# Reading a minibinder's interface with a PH domain-containing protein

The target, a PH domain-containing protein from Pseudomonadota: MIMNMLSIKPPGYKVAYQAKNDTAFALEMIPEKESLDQWTEMFSVHVIRNIGGESLTSFHSLMAAKWLDMCPCGSTEILERGHEQGHPTLLWVHKCAHGTYQGHPTGKPENTWFKALLSNGNVVVAQKAFKFEPSAEAVAFWLDFLRNLRVNPRLESLH

The starting design, a 76-residue minibinder: DFDFDLDDDDEEYNEKLEKKMLKYIKNADSNLEKIIILLMAPPELFMDDDDEELDDETKIKKVYKIRAKLISEILQ

Backbone model:
Amino acid sequence: MIMNMLSIKPPGYKVAYQAKNDTAFALEMIPEKESLDQWTEMFSVHVIRNIGGESLTSFHSLMAAKWLDMCPCGSTEILERGHEQGHPTLLWVHKCAHGTYQGHPTGKPENTWFKALLSNGNVVVAQKAFKFEPSAEAVAFWLDFLRNLRVNPRLESLH
Amino acid sequence: DFDFDLDDDDEEYNEKLEKKMLKYIKNADSNLEKIIILLMAPPELFMDDDDEELDDETKIKKVYKIRAKLISEILQ
């Protein structure tokens, strides 16, 4: 079952940024009353076409390595691996209580959950991010949201 | 509806932003690694707190726009 972008909009969220071309798609959504410069929560979808022969495992390994470069005291954890209609999927979390860059604090915490799907060399990444440590109830809700999300890349649906 | 071309307004600031992003990705071993760096870096890292002429919302919108431009160029 294919979900369109309107059916995956979380309640109380608005589109804060959207861009697309032949090779990439980005959608960033934030709570209705927030702004792109001061958001505390974000739900996003990115589509990256034609990443070659890379696997989701390689994709995740690069993301995890770069996360720890930016937040050495942070963490990464794979939560689930699977397949949806024959396409590999991966669910994981990155956590950072405060970021550093070149030894200087960058500011706020970021704790973010991802679900990715790989289809024909294209990666779809859905992400839920918090600029604070979320409650257990919020984590449970968003993990369930990501688990049940059936994302078909917009570039594939435009055939 | 969406475009990756840079606004000519504030060209000096836009060039500084792009140079900053390119600096973060210059040592990446692959195009995929470059894209991951750009997607994962908090956008606040690229904002110049010293520029008093632009408000933070304008600065952050430029970050997202230039990030999208660079990702598109890397994938081509």

The site spans a target helix carrying Phe59, Leu62, Met63 and Lys66, strands carrying Tyr17, Glu28, His46 and Ile48, and a loop with Leu36 and Asp37. The binder's second helix lies against the target helix, while its third reaches the loop and strands.

All structures and outcomes here come from computation, not from experiments. Each variant mutates the binder and is compared with the parent, the best design so far.

## Glu33 to Gln

What happens when this second-helix residue loses its charge?

Prediction: Binding is predicted to be far worse. In the parent, Glu33 rests against target Leu62 and forms a salt bridge with target Lys66. Glutamine is similar in size but cannot form that ion pair, which may matter here. The variant cannot be placed reliably, so its contacts are unknown.

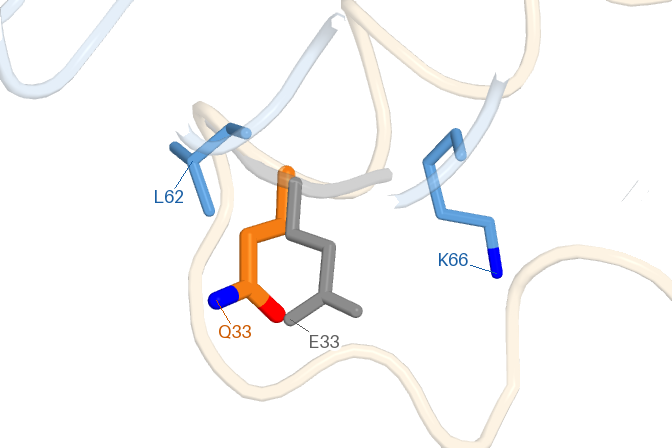
Glu33 to Gln near target Leu62 and Lys66, with the old side chain gray, the new one orange and target residues blue. Dashes in these pictures mark polar contacts in a single prediction; some don't hold up in repeat predictions, and the text doesn't count them.

## Glu33 to Gln, Ile37 to Arg and Asp56 to Lys

How does a more positively charged binder fare?

Prediction: The modelled interaction gets much weaker, with no dependable pose. Lys56 could relieve repulsion between Asp56 and target Asp37, but Arg37 puts positive charge where isoleucine touched target Lys66. Glu33 to Gln was already damaging alone, so the other mutations cannot be judged.

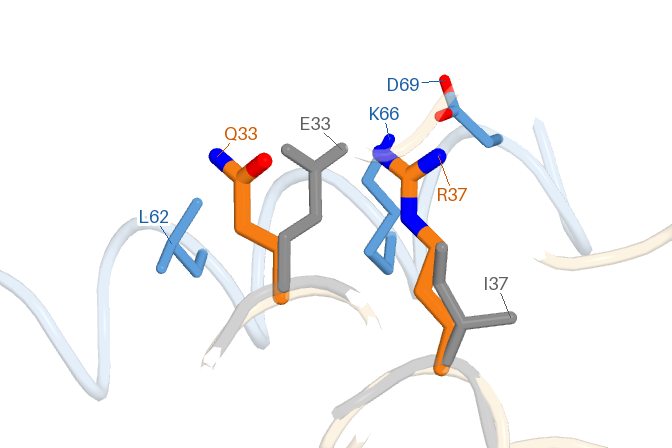
Glu33 to Gln and Ile37 to Arg near target Leu62, Lys66 and Asp69, with the variant laid onto the parent's pose.

## Phe4 to Val

Does a smaller side chain in the N-terminal loop matter?

Prediction: Predicted binding is essentially unchanged. Neither residue makes lasting contact with the target, so the ring seems to add little. The starting design remains the parent.

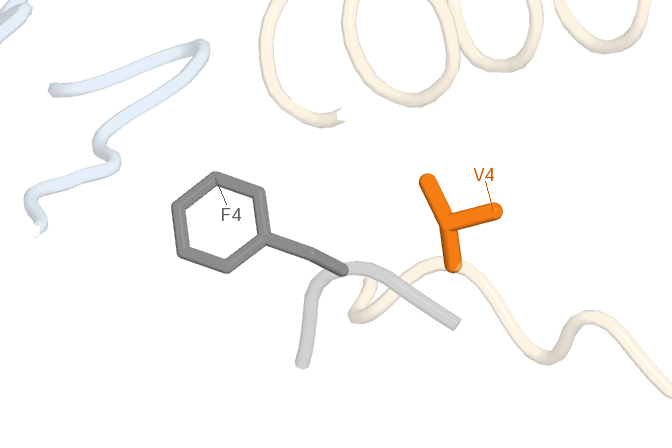
Phe4 to Val, with the parent laid onto the new pose and no target residue close enough to draw.

## Ile36 to Tyr

What does an aromatic ring do midway along the second helix?

Prediction: This variant is expected to be a weaker binder. Ile36 nestles among target Phe59, Leu62, Met63 and Lys66. Tyrosine's bulk and polar hydroxyl probably suit this largely greasy patch poorly, though its placement is uncertain.

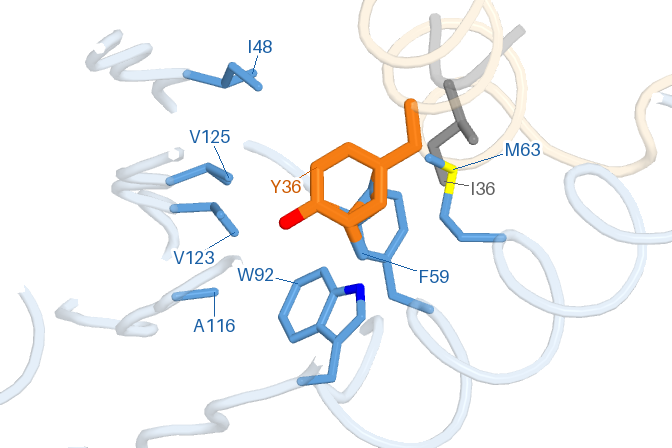
Ile36 to Tyr, with target residues including Ile48, Phe59, Met63 and Trp92.

## Ile60 to Val

What follows from trimming one carbon in the third helix?

Prediction: Predicted binding stays about the same. Valine touches target Leu36 and Asp37 just as isoleucine does, suggesting the extra carbon is dispensable. The parent keeps Ile60.

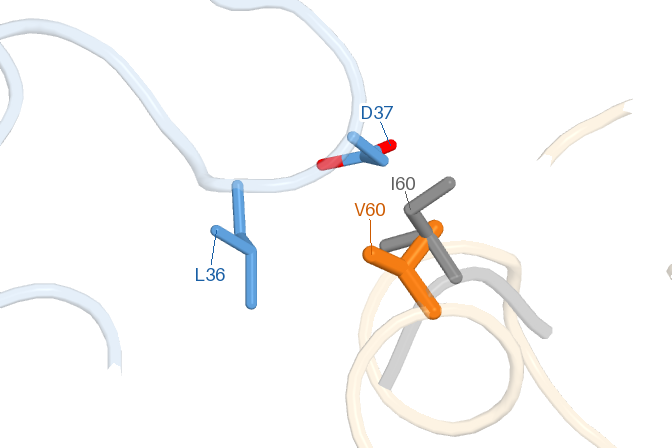
Ile60 to Val beside target Leu36 and Asp37.

## Phe4 to Asp, Ile36 to Val and Glu44 to Lys

How do two loop charge changes combine with a smaller helix residue?

Prediction: The variant is predicted to bind better, and it becomes the parent. Asp4 makes a hydrogen bond to target Tyr17, where phenylalanine had no stable partner. Val36 keeps the hydrophobic contacts with target Phe59, Leu62 and Met63 but leaves Lys66. Lys44 gives up glutamate's salt bridge to target Lys131 and only grazes the target.

Elsewhere, binder Glu57 reaches target Leu36 and binder Lys61 reaches target Tyr17. Target Lys66 trades its salt bridge with binder Glu33 for a hydrogen bond with binder Tyr24, so that bridge is not essential in this setting. No single mutation can take the credit.

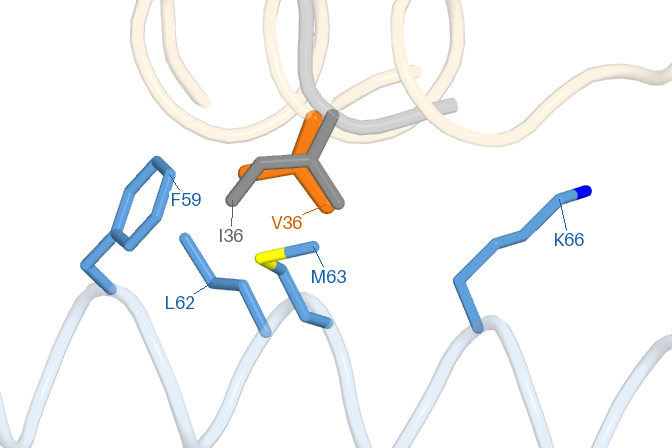
Ile36 to Val beside target Phe59, Leu62, Met63 and Lys66.

## Asp4 to Gly, Pro42 to Thr and Ile60 to Leu

What comes of two more flexible loop residues and a differently branched helix residue?

Prediction: Predicted binding is reduced. Gly4 loses the hydrogen bond to target Tyr17, Thr42 loses proline's faint touch on target Met70, and Leu60 retains the contacts with target Leu36 and Asp37. Binder Lys44 gains a hydrogen bond to the backbone of target Asp37, but binder Tyr24 and Lys61 disengage from target Lys66 and Tyr17, respectively. These losses plausibly outweigh the gain.

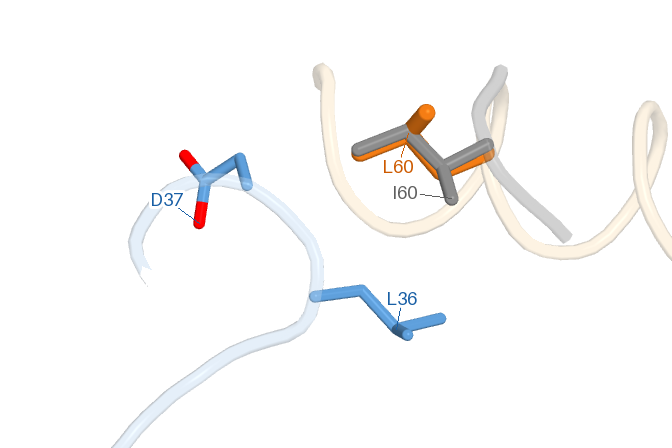
Ile60 to Leu beside target Leu36 and Asp37.

## Asp3 to Ser, Leu32 to Tyr and Lys44 to Leu

What if two loop charges go and the second helix gains a ring?

Prediction: These mutations are predicted to destabilize the complex greatly, leaving no clear binding mode. Asp3 and Lys44 only skim the target, whereas Leu32 sits against target Glu54, Phe59 and Leu62. Crowding by tyrosine is the likeliest cause, but it is not tested alone.

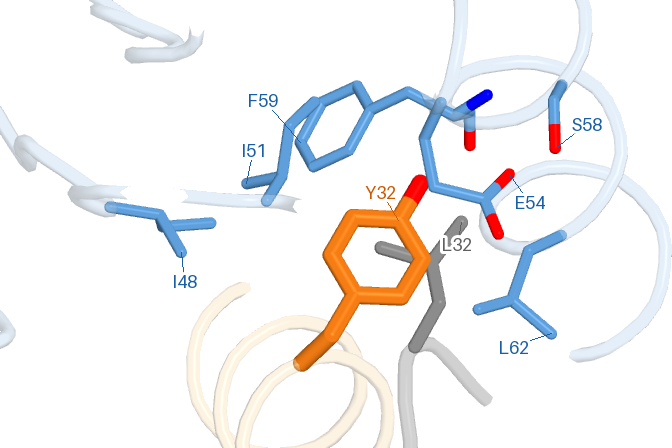
Leu32 to Tyr, with target residues including Ile51, Glu54, Phe59 and Leu62.

## Leu75 to Phe

How does a larger hydrophobic residue fare near the C-terminus?

Prediction: The variant is expected to be a much weaker binder. Leu75 lies against target Ile48, Arg49 and Ile51. Phenylalanine is also greasy, so its flat, rigid shape may be the problem, although there is no trustworthy pose to confirm this.

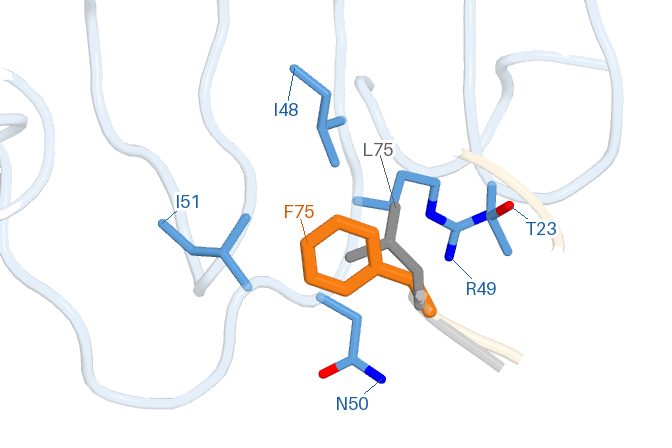
Leu75 to Phe, with target residues including Ile48, Arg49 and Ile51.

## Ile60 to Asn, Tyr64 to Ile and Ile71 to Trp

What does reshaping one face of the third helix do?

Prediction: Predicted binding drops sharply, and the pose is unresolved. Asn60 brings a polar amide to target Leu36. Ile64 removes a ring that spanned target Tyr17, Glu28 and Leu36, and Trp71 adds bulk where isoleucine brushed target Ala24 and Ile48. Any of these could be responsible.

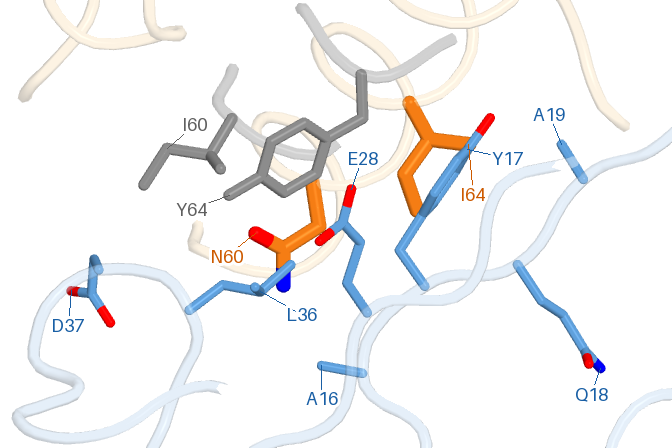
Tyr64 to Ile and Ile60 to Asn near target Tyr17, Glu28, Leu36 and Asp37, with the variant laid onto the parent's pose.

## Glu57 to Arg

What does a charge reversal early in the third helix do?

Prediction: Binding is predicted to be much worse. Glu57 touches target Leu36, and arginine might seem a good partner for neighbouring target Asp37. Yet the variant finds no convincing position, and the parent's contacts do not explain why.

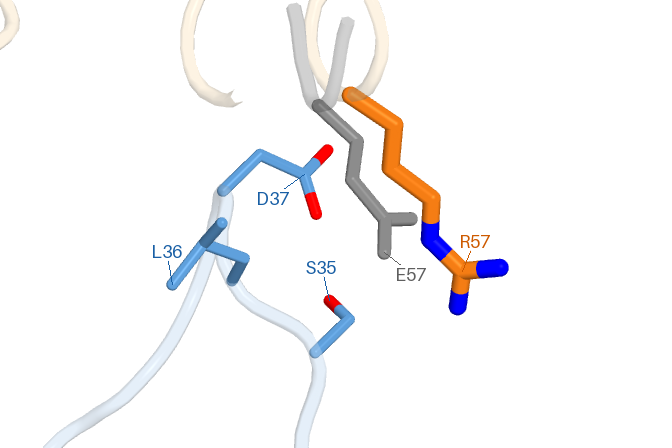
Glu57 to Arg near target Ser35, Leu36 and Asp37.

## Phe2 to Lys, Ile60 to Leu and Leu75 to Phe

How do changes at both termini combine with leucine in the third helix?

Prediction: The modelled interaction gets far weaker, with no settled pose. Lys2 replaces a ring lying along target Ala19, Lys20 and Asn21, while Leu60 is a conservative swap beside target Leu36. Leu75 to Phe, already harmful alone, could account for the result.

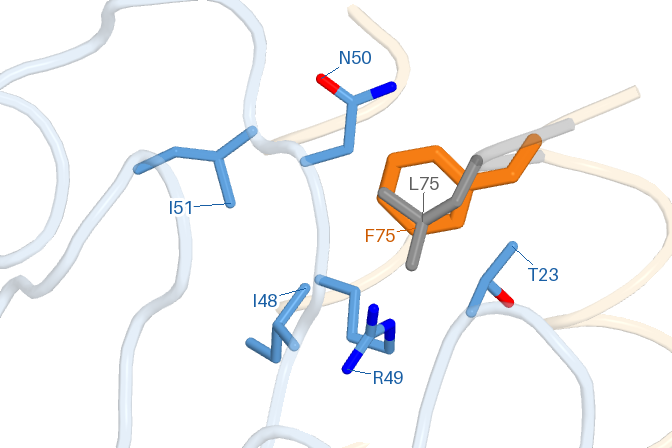
Leu75 to Phe, with target residues including Thr23, Ile48 and Ile51.

## Glu33 to Leu, Ile35 to Trp and Lys61 to Glu

What about a greasier second helix with a charge reversal in the third?

Prediction: Predicted binding is greatly reduced, and the placement is doubtful. Leu33 could suit target Leu62, which glutamate already touches. However, Trp35 may be too large for isoleucine's place against target Ile48, and Glu61 shortens the side chain that reached target Tyr17 and Leu36. Their effects cannot be separated.

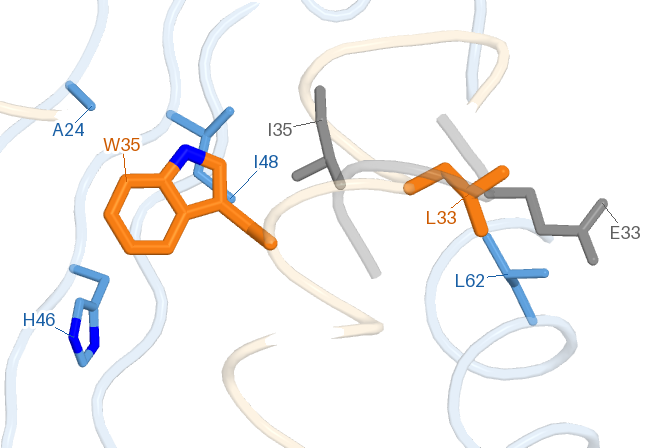
Ile35 to Trp and Glu33 to Leu near target Ala24, His46, Ile48 and Leu62.

## Leu39 to Ala

What happens when this second-helix side chain shrinks to a methyl group?

Prediction: The mutation is predicted to destabilize the complex severely. Leu39 leans on target His46. Alanine favors helices, so lost packing is a likelier cause than a disrupted helix, though the variant's contacts cannot be read reliably.

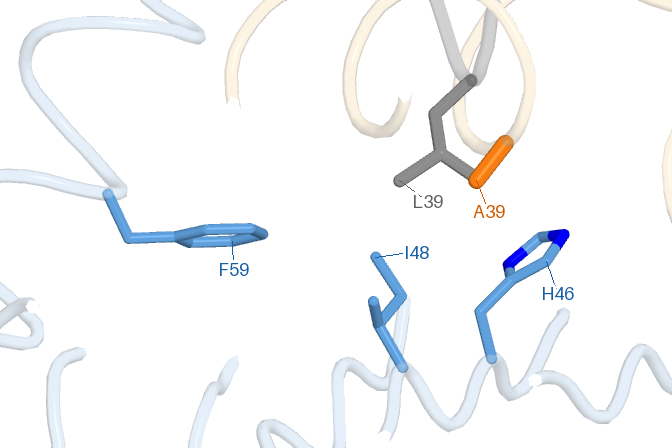
Leu39 to Ala near target His46, Ile48 and Phe59.

## Glu33 to Gln, Asp56 to Ala and Tyr64 to His

How does the binder fare with fewer acids and a smaller ring?

Prediction: It is expected to be a far weaker binder, without a well-defined pose. Ala56 removes a like charge beside target Asp37, but His64 offers less hydrophobic surface to target Tyr17 and Leu36. Gln33 was harmful in the starting design, although this parent has no salt bridge there to lose. The cause remains open.

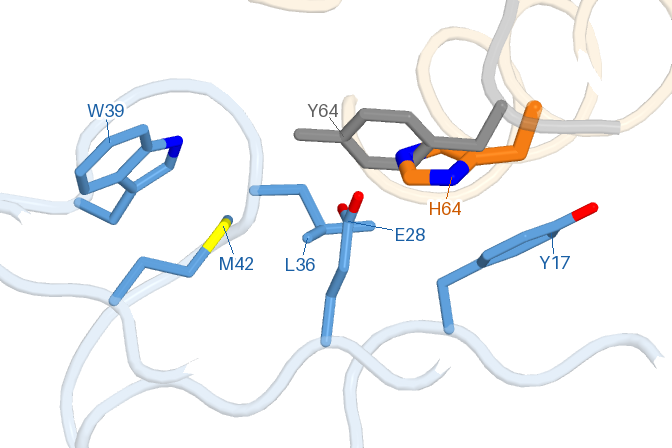
Tyr64 to His, with target residues including Tyr17, Glu28 and Leu36.

## Ala68 to Leu

What does a longer hydrophobic side chain do at this third-helix position?

Prediction: The variant is predicted to bind much better, and it becomes the parent. Alanine only just reaches target Ala24. Leucine contacts target Ala19, Lys20, Ala24 and Phe25, and its backbone forms a hydrogen bond with target Asn21, suggesting that it fills unused space.

Binder Leu39 also gains target Ile48 and Phe59. Meanwhile, binder Ile35 and Leu75 leave target Ile48, and binder Ser72 loses its hydrogen bond to target Asn21, so the interface appears to resettle.

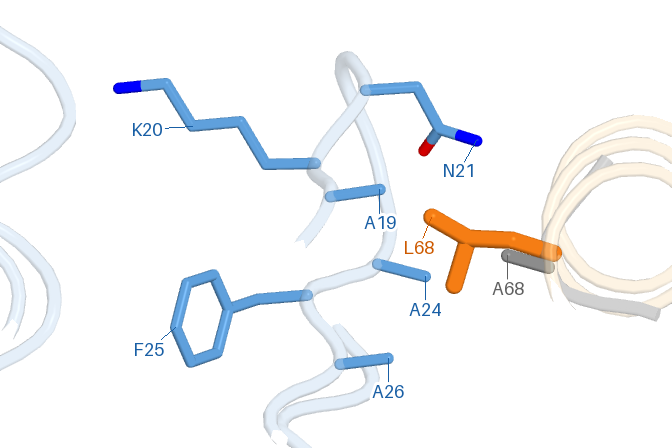
Ala68 to Leu, with target residues including Ala19, Lys20, Asn21, Ala24 and Phe25.

## The resulting design

The best design carries Phe4 to Asp, Ile36 to Val, Glu44 to Lys and Ala68 to Leu. It has a confidently modelled interface and is predicted to bind far better than the start.

Its sequence: DFDDDLDDDDEEYNEKLEKKMLKYIKNADSNLEKIVILLMAPPKLFMDDDDEELDDETKIKKVYKIRLKLISEILQ

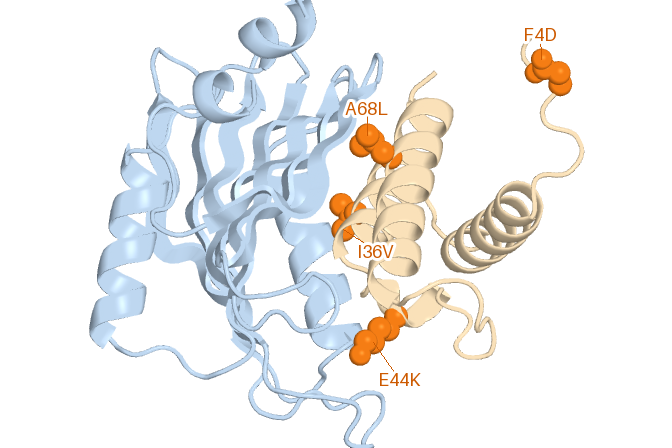
The final complex, with the target pale blue, the binder pale orange and the side chains that differ from the start as orange spheres.

## What this target wants

The predictions favor aliphatic side chains of the right size. On the binder's second helix, Leu32, Val36, Leu39 and Met40 cover the target surface around Phe59, Leu62, Met63 and His46. On the third, Leu68 fills the space by target Ala19 and Ala24, the clearest single gain. Isoleucine or valine suits binder position 60, and Tyr64 lays a ring against target Tyr17 and Leu36.

Polar contacts complete the modelled interface: binder Arg67 pairs with target Glu28 and His46, binder Tyr24 with target Lys66, and binder Ser72 with target Thr23.

The predictions argue against tyrosine at binder position 36, phenylalanine at 75, alanine at 39, arginine at 57 and, at least in the starting design, glutamine at 33. Aromatic rings at 32, 35 and 71 and replacements for Tyr64 also look risky, though they appear only alongside other mutations.